# Fitting a minibinder to a DUF91 domain

The surface covered by this binder lay mostly along two helical stretches of a DUF91 domain-containing protein from Pseudomonadaceae. Small and hydrophobic side chains filled much of it, with polar and charged groups scattered among them. The binder, 75 residues long, met it with two helices and neighboring loops.

The target sequence: MGKGRVSALSQLIASGGRFRSAEAGVCQLVELLLQQGVFADAAELPAVLHWEREYPLPRGRADFVLFHADGSITVLEVKKAGDELRAIHGAIGQVMSYAVQVGYARLPTAIRMMVAADVPGAGSLLMSQACAAAGVHWLPLGTMDEHERPWLALMEVANG

The starting binder: MADIDIDLTVEELKEMYKEIKEIAKEDVKLAEKFRKENPNSDWMTEEDFKEFKKNGKSYLKFLKNLIKKVAEREQ

Predicted complex (target, then binder):
Amino acid sequence: MGKGRVSALSQLIASGGRFRSAEAGVCQLVELLLQQGVFADAAELPAVLHWEREYPLPRGRADFVLFHADGSITVLEVKKAGDELRAIHGAIGQVMSYAVQVGYARLPTAIRMMVAADVPGAGSLLMSQACAAAGVHWLPLGTMDEHERPWLALMEVANG
Amino acid sequence: MADIDIDLTVEELKEMYKEIKEIAKEDVKLAEKFRKENPNSDWMTEEDFKEFKKNGKSYLKFLKNLIKKVAEREQ
Repeated sequence: MGKGRVSALSQLIASGGRFRSAEAGVCQLVELLLQQGVFADAAELPAVLHWEREYPLPRGRADFVLFHADGSITVLEVKKAGDELRAIHGAIGQVMSYAVQVGYARLPTAIRMMVAADVPGAGSLLMSQACAAAGVHWLPLGTMDEHERPWLALMEVANG
Repeated sequence: MADIDIDLTVEELKEMYKEIKEIAKEDVKLAEKFRKENPNSDWMTEEDFKEFKKNGKSYLKFLKNLIKKVAEREQ
């Protein structure tokens, strides 16, 4: 039944809520969603076979590298809410550079660049525009507010 | 971008622009080296490389426009 999946996700969100104000906590939430097998569908990604945290590169360290069933790779940078638009925009530059470095090392079929953050309202719109300009996928993690969690709402409603 | 409420200064944005521009140059060099060494790869094809460069330029243009907007606000 879908109820068990929704309940587990609700528990993960509640647990992650204590951590959402810090980058480490947001990374922990993303990893919990990956462990529960719900992150890929929520983020509209191909199935994830494997992921690595803090993936070392010659110039930097990616927060996540996701290895998908279709042979593609997603490089994902995660940022905390609210106060660090400079840091969030820096994440766009980081993920673009990391994508080239990962591609060189792994020879994937394709690479997707993604930035995820829990950014309120107007900051989320700016981030969406910046990501679009860079060819980077923007994933608004949001708070518990349905307006800022479309990927969670989609999963919960579908399993309902 | 007319309704952008940004907590960044012109100087901070200019520094970001310079850093991203330099990183982008290094990334293009790495991608060029990759293409030379891996001509049959499914990734970073000629089309991928064109798109990668286009995205880098587009993002730098976005930052320049943002700098202009913030500078107008500071006046």

Every complex here was modeled, so the structures and binding outcomes were predictions rather than measurements. Each mutant was made from, and compared with, the best binder so far, called the template.

## Mutant 1

Changing isoleucine 4 to phenylalanine and tyrosine 59 to asparagine improved predicted binding. In the binder's opening loop, Phe4 lay against the target's Leu126, as isoleucine had. In the second helix, Asn59 still touched the target's Ala134 but gave up tyrosine's contact with Ile92 and its hydrogen bond to the His89 backbone. Elsewhere, binder Lys33 reached target Tyr104, and binder Phe62 reached target Leu126. Neither edit could be credited alone, and both were carried into the new template.

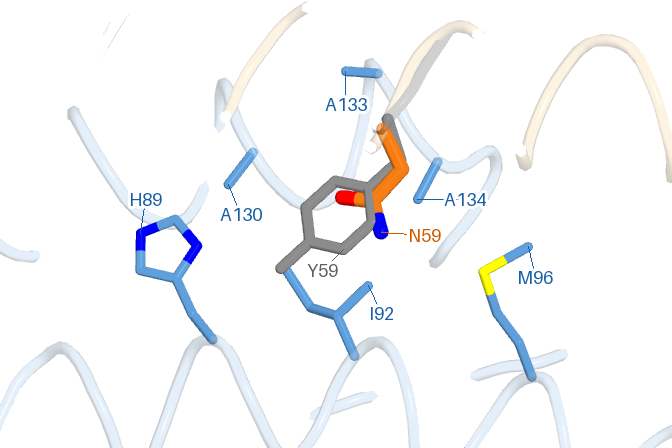
Tyrosine 59 to asparagine near the target's His89, Ile92 and Ala134, with the old side chain gray, the new one orange and target residues blue. The close-ups each come from a single predicted structure, whose polar contacts are dashed; a bond that most other predictions lack is treated as absent in the text.

## Mutant 2

The edit of isoleucine 20 to phenylalanine, in the first helix, was computed to be favorable. Isoleucine had only grazed the target's His89, whereas the ring rested on His89, Gly93 and Met96. Glycine has no side chain and leaves room on a helix surface, which the larger residue probably filled. The binder's Asn59 also gained a hydrogen bond to His89, while its Asp27 lost a salt bridge to target Arg59. This mutant became the template.

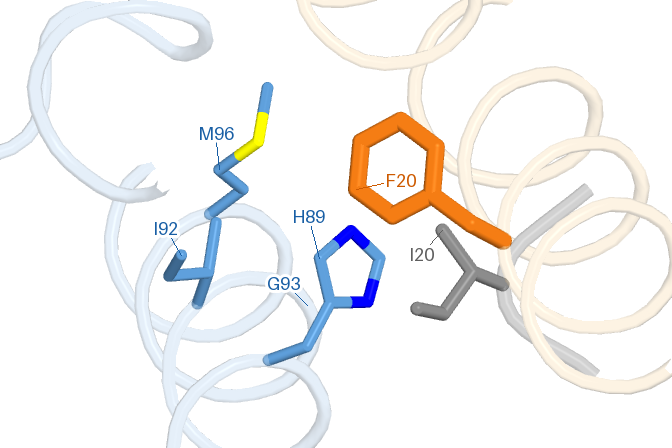
Isoleucine 20 to phenylalanine beside the target's His89, Gly93 and Met96.

## Mutant 3

With glutamate 15 to lysine and glutamate 37 to lysine, both in the first helix, the binder was predicted to bind far worse. Glu15 had formed a salt bridge with the target's Arg86, and Glu37 a hydrogen bond with its Tyr104. The mutant had no reliable placement on the target. Lysine could have repelled the arginine or failed to accept tyrosine's hydrogen bond, but the two effects were not separated.

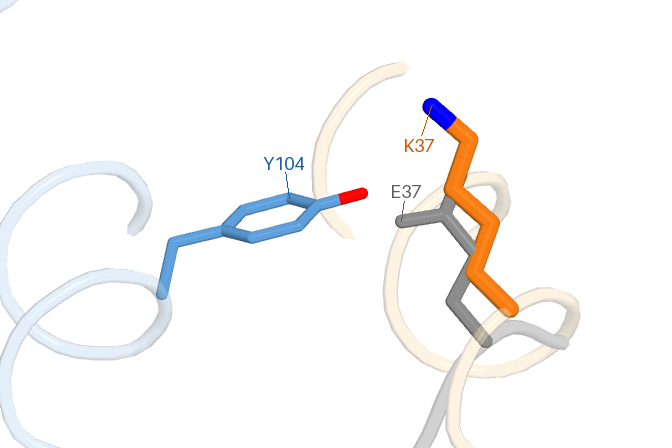
Glutamate 37 to lysine near the target's Tyr104, overlaid on the template's pose.

## Mutant 4

Asparagine 59 to leucine underperformed in silico. Leucine kept the contacts with the target's His89 and Ala134 and added Ala130, but it could not hydrogen-bond to His89. The extra nonpolar contact apparently did not repay that loss, so asparagine stayed.

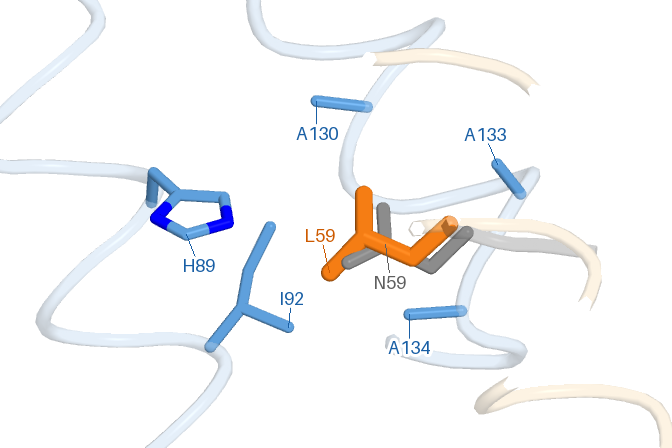
Asparagine 59 to leucine among the target's His89, Ala130 and Ala134.

## Mutant 5

Predicted binding was essentially unchanged by aspartate 7 to glutamate, in the opening loop. Aspartate had sat near a like charge, the target's Glu84, while the longer glutamate found no lasting partner. That repulsion had probably cost little, and the edit was not kept.

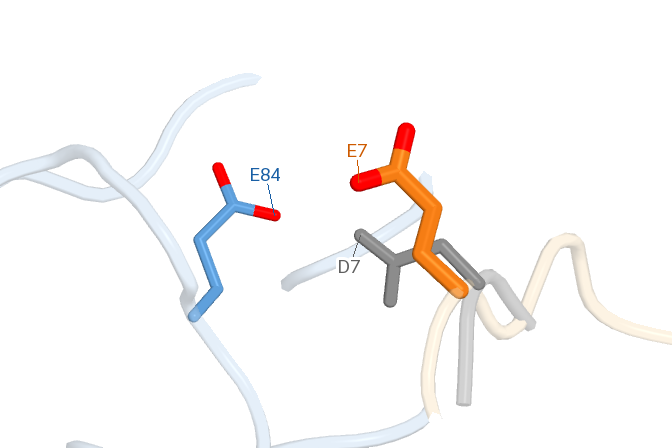
Aspartate 7 to glutamate near the target's Glu84.

## Mutant 6

Together, alanine 2 to leucine and leucine 30 to methionine were computed to be strongly unfavorable. Ala2, in the opening loop, had touched the target's Leu125, and Leu30, in the first helix, had nestled against its Val100 and Tyr104. The modeled complex became uncertain. Both replacements were hydrophobic, suggesting a problem of size or shape, though either could have been responsible.

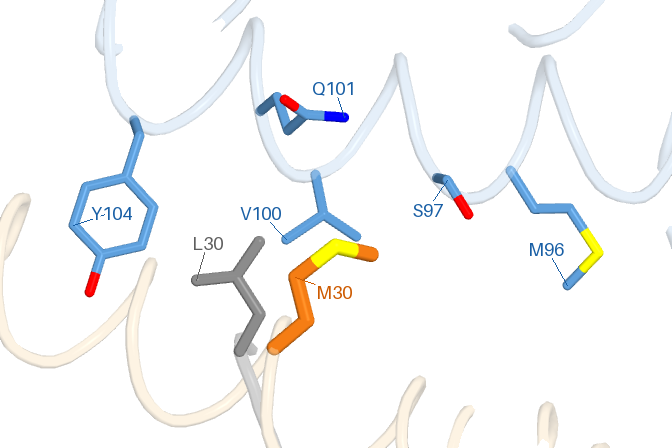
Leucine 30 to methionine by the target's Val100 and Tyr104, overlaid on the template's pose.

## Mutant 7

Glutamate 19 to threonine, in the first helix, performed about as well as the template in silico. The salt bridge from this position to the target's Arg86 disappeared, as did the one from binder Glu15. However, binder Glu12 took up Arg86, and binder Asp27 regained target Arg59. These charge pairs seemed able to stand in for one another. The template stayed as it was.

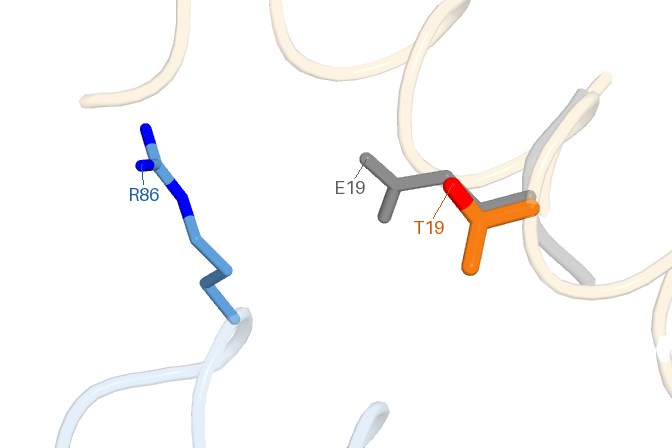
Glutamate 19 to threonine near the target's Arg86.

## Mutant 8

When asparagine 55 was changed to tyrosine, in the second helix, predicted binding was reduced. The ring extended asparagine's contact with the target's Ala134 to Gly135, but the binder's Ile6 came away from target Leu126. The added bulk may have shifted the binder slightly, although the contacts gave no firm explanation.

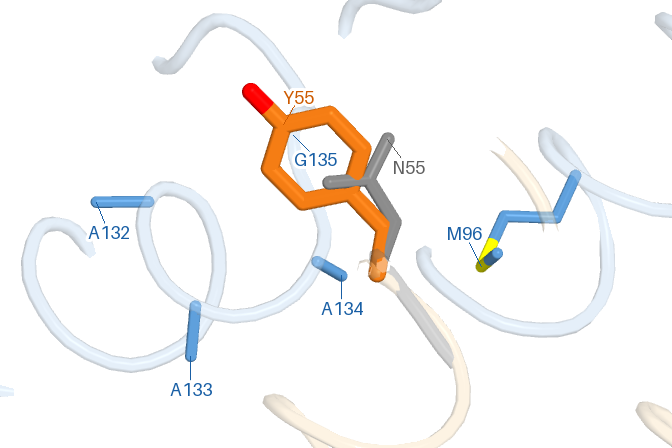
Asparagine 55 to tyrosine beside the target's Ala134 and Gly135.

## Mutant 9

The first-helix pair of glutamate 26 to arginine and phenylalanine 34 to leucine underperformed badly in silico. Glu26 had had no consistent target partner, while Phe34 had leaned on the target's Tyr104 and Leu107. No dependable pose emerged. Losing the aromatic surface was a plausible cause, but the charge reversal could also have contributed.

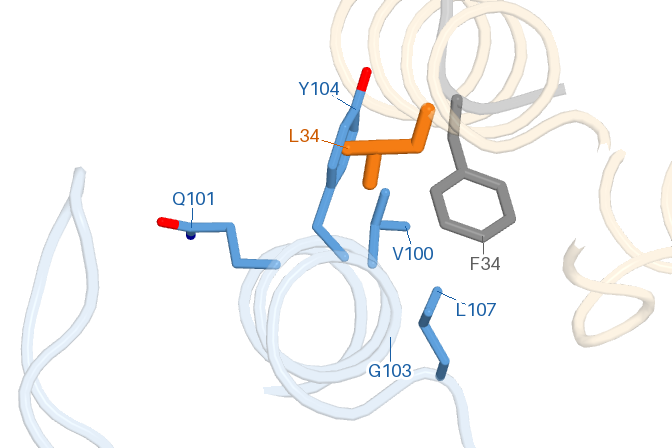
Phenylalanine 34 to leucine near the target's Tyr104 and Leu107, overlaid on the template's pose.

## Mutant 10

On its own, phenylalanine 52 to leucine sharply reduced predicted binding. From the second helix, the ring had covered the target's Met96 and Val100, and with leucine the binder could not be placed with confidence. Hydrophobicity alone seemed insufficient here: the patch probably needed the ring's reach and flat face.

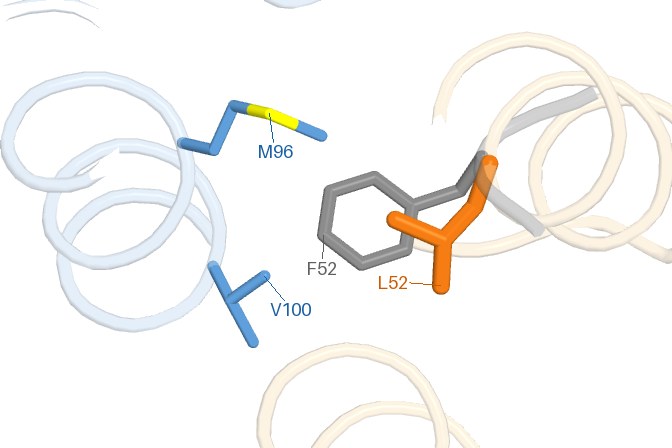
Phenylalanine 52 to leucine by the target's Met96 and Val100, overlaid on the template's pose.

## Mutant 11

Phenylalanine 62 to glutamate, farther along the second helix, was predicted to bind much worse. Phe62 had spread across the target's Leu126, Gln129, Ala130 and Ala133, and the mutant lacked a trustworthy pose. This largely nonpolar surface presumably offered a carboxylate little in return for shedding its water.

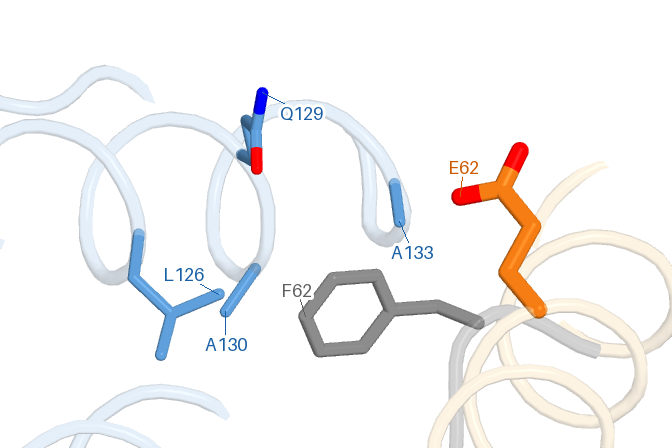
Phenylalanine 62 to glutamate by the target's Leu126, Gln129, Ala130 and Ala133, overlaid on the template's pose.

## Mutant 12

At the same position, phenylalanine 62 to tyrosine was computed to be unfavorable, though less severely. The ring still met the target's Gln129, Ala130 and Ala133, but both it and the binder's Ile6 lost touch with target Leu126. The added hydroxyl may have been awkward to accommodate near that leucine.

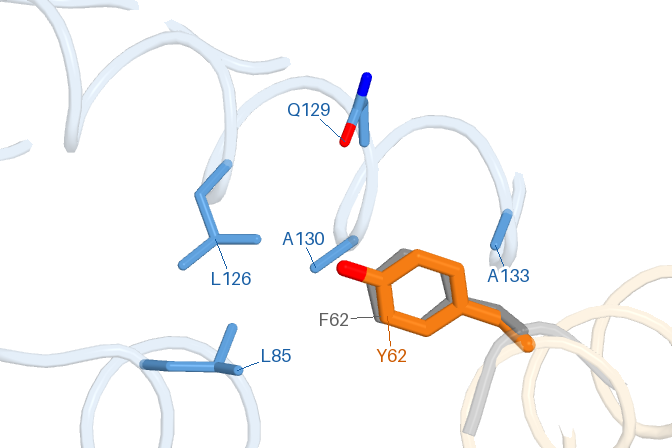
Phenylalanine 62 to tyrosine among the target's Leu126, Gln129, Ala130 and Ala133.

## Mutant 13

Predicted binding fell steeply with phenylalanine 34 to tryptophan and serine 58 to leucine. Phe34 had contacted the target's Tyr104 and Leu107, and Ser58, in the second helix, had hydrogen-bonded to the backbone of its Ala133. The binder's position became doubtful. Leucine could not make that bond and tryptophan may have crowded its site, but the blame could not be divided.

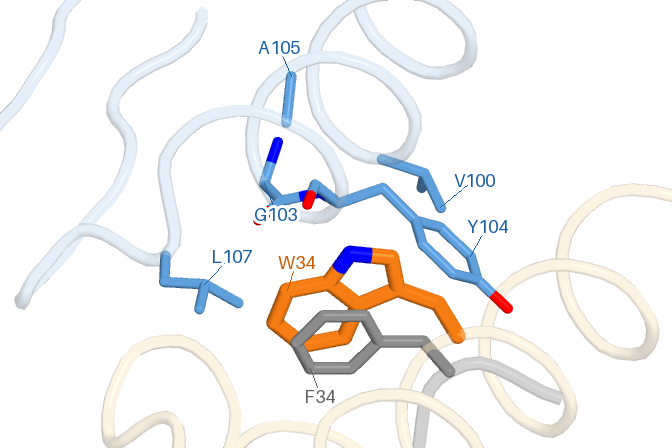
Phenylalanine 34 to tryptophan near the target's Tyr104 and Leu107, overlaid on the template's pose.

## Mutant 14

Phenylalanine 62 to valine fell far short of the template in silico, with no convincing pose. Valine was nonpolar but probably too short to span the target's surface from Leu126 to Ala133, and its branching suits helices less well. Taken with glutamate and tyrosine, it suggested that this position needed a ring, preferably without a polar tip.

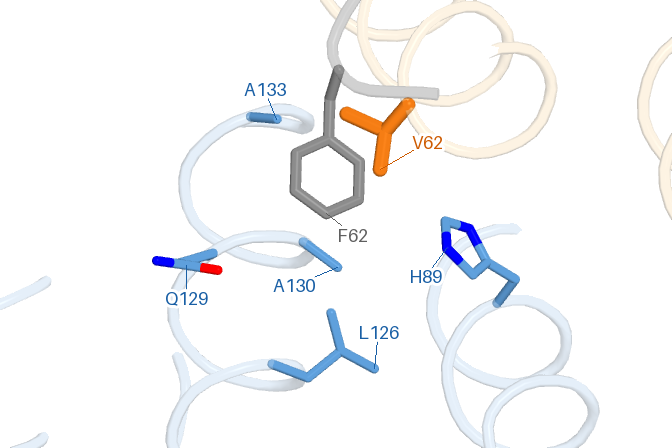
Phenylalanine 62 to valine near the target's Leu126, Gln129, Ala130 and Ala133.

## Mutant 15

The single edit of leucine 30 to tyrosine was computed to be highly unfavorable. Leucine had fitted against the target's Val100 and Tyr104, and the mutant had no well-defined placement. A long, rigid ring may have been too much for that space. The earlier methionine result was also consistent with a shape preference, though it had involved a second edit.

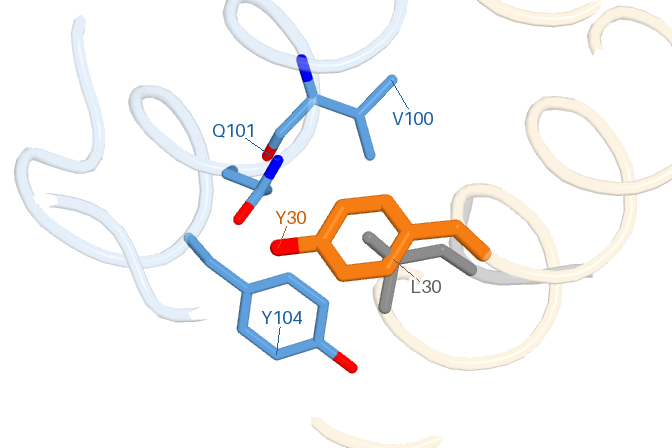
Leucine 30 to tyrosine by the target's Val100, Gln101 and Tyr104, overlaid on the template's pose.

## Mutant 16

Phenylalanine 4 to glycine left predicted binding about level. The loop position lost its contact with the target's Leu126, while binder Asp27 recovered its salt bridge to target Arg59. Either the ring contributed little or its loss was offset. The template retained Phe4.

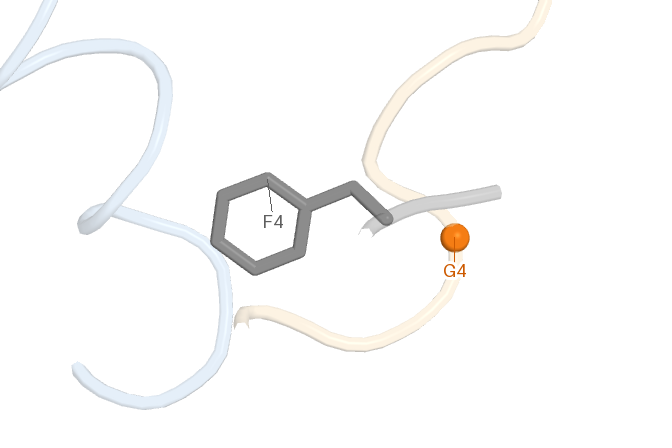
Phenylalanine 4 to glycine, with the old binder overlaid on the new pose and no target residue near enough to draw.

## Mutant 17

Asparagine 59 to tyrosine, restoring the starting residue, outperformed the template in silico and was kept. Like asparagine, tyrosine hydrogen-bonded to the target's His89 and touched Ala134, but its ring also covered Ile92, Ala130 and Ala133. It thus combined a polar bond with broad packing, which probably explained its advantage over both asparagine and leucine. The binder's Met16 and Glu19 gained hydrogen bonds to His89, while its Phe20 left that residue and its Glu15 and Glu19 released target Arg86. The first mutant's gain therefore could not be read as a general preference for asparagine.

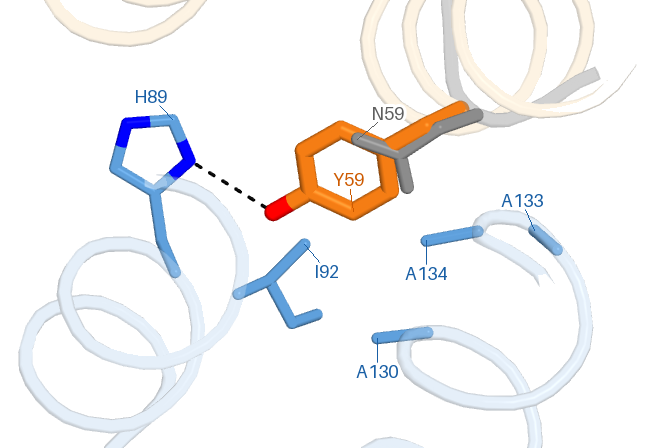
Asparagine 59 to tyrosine among the target's His89, Ile92, Ala130, Ala133 and Ala134.

## The resulting binder

The best design was mutant 17: MADFDIDLTVEELKEMYKEFKEIAKEDVKLAEKFRKENPNSDWMTEEDFKEFKKNGKSYLKFLKNLIKKVAEREQ

It differed from the start only by isoleucine 4 to phenylalanine and isoleucine 20 to phenylalanine. It was predicted to bind far better, and its interface was modeled with confidence.

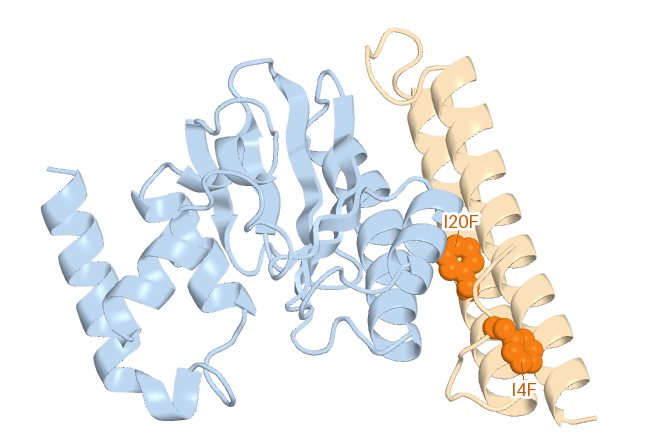
The whole final complex, with the target pale blue, the binder pale orange and side chains that differ from the start as orange spheres.

## What this target wanted

The predictions favored aromatic rings over the target's small and nonpolar residues: binder Phe20 on Gly93 and Met96, Phe52 on Met96 and Val100, and Phe62 between Leu126 and Ala133. At binder position 59 they favored tyrosine, which could pack widely while hydrogen-bonding to target His89. At position 30, against target Val100 and Tyr104, they preferred leucine.

The binder's Phe34 and Glu37 at target Tyr104, and its Ser58 at the Ala133 backbone, looked worth keeping, though they were changed only in paired edits. Binder Trp43 made broad contact from target Ala99 to Ile111 but was never tested. Binder positions 4, 7 and 19 tolerated the changes tried, and no particular salt bridge appeared essential.

The predictions argued against shrinking the rings at binder positions 52 and 62, adding charge or a hydroxyl at 62, giving up the hydrogen bond at 59, and introducing tyrosine at 30 or 55.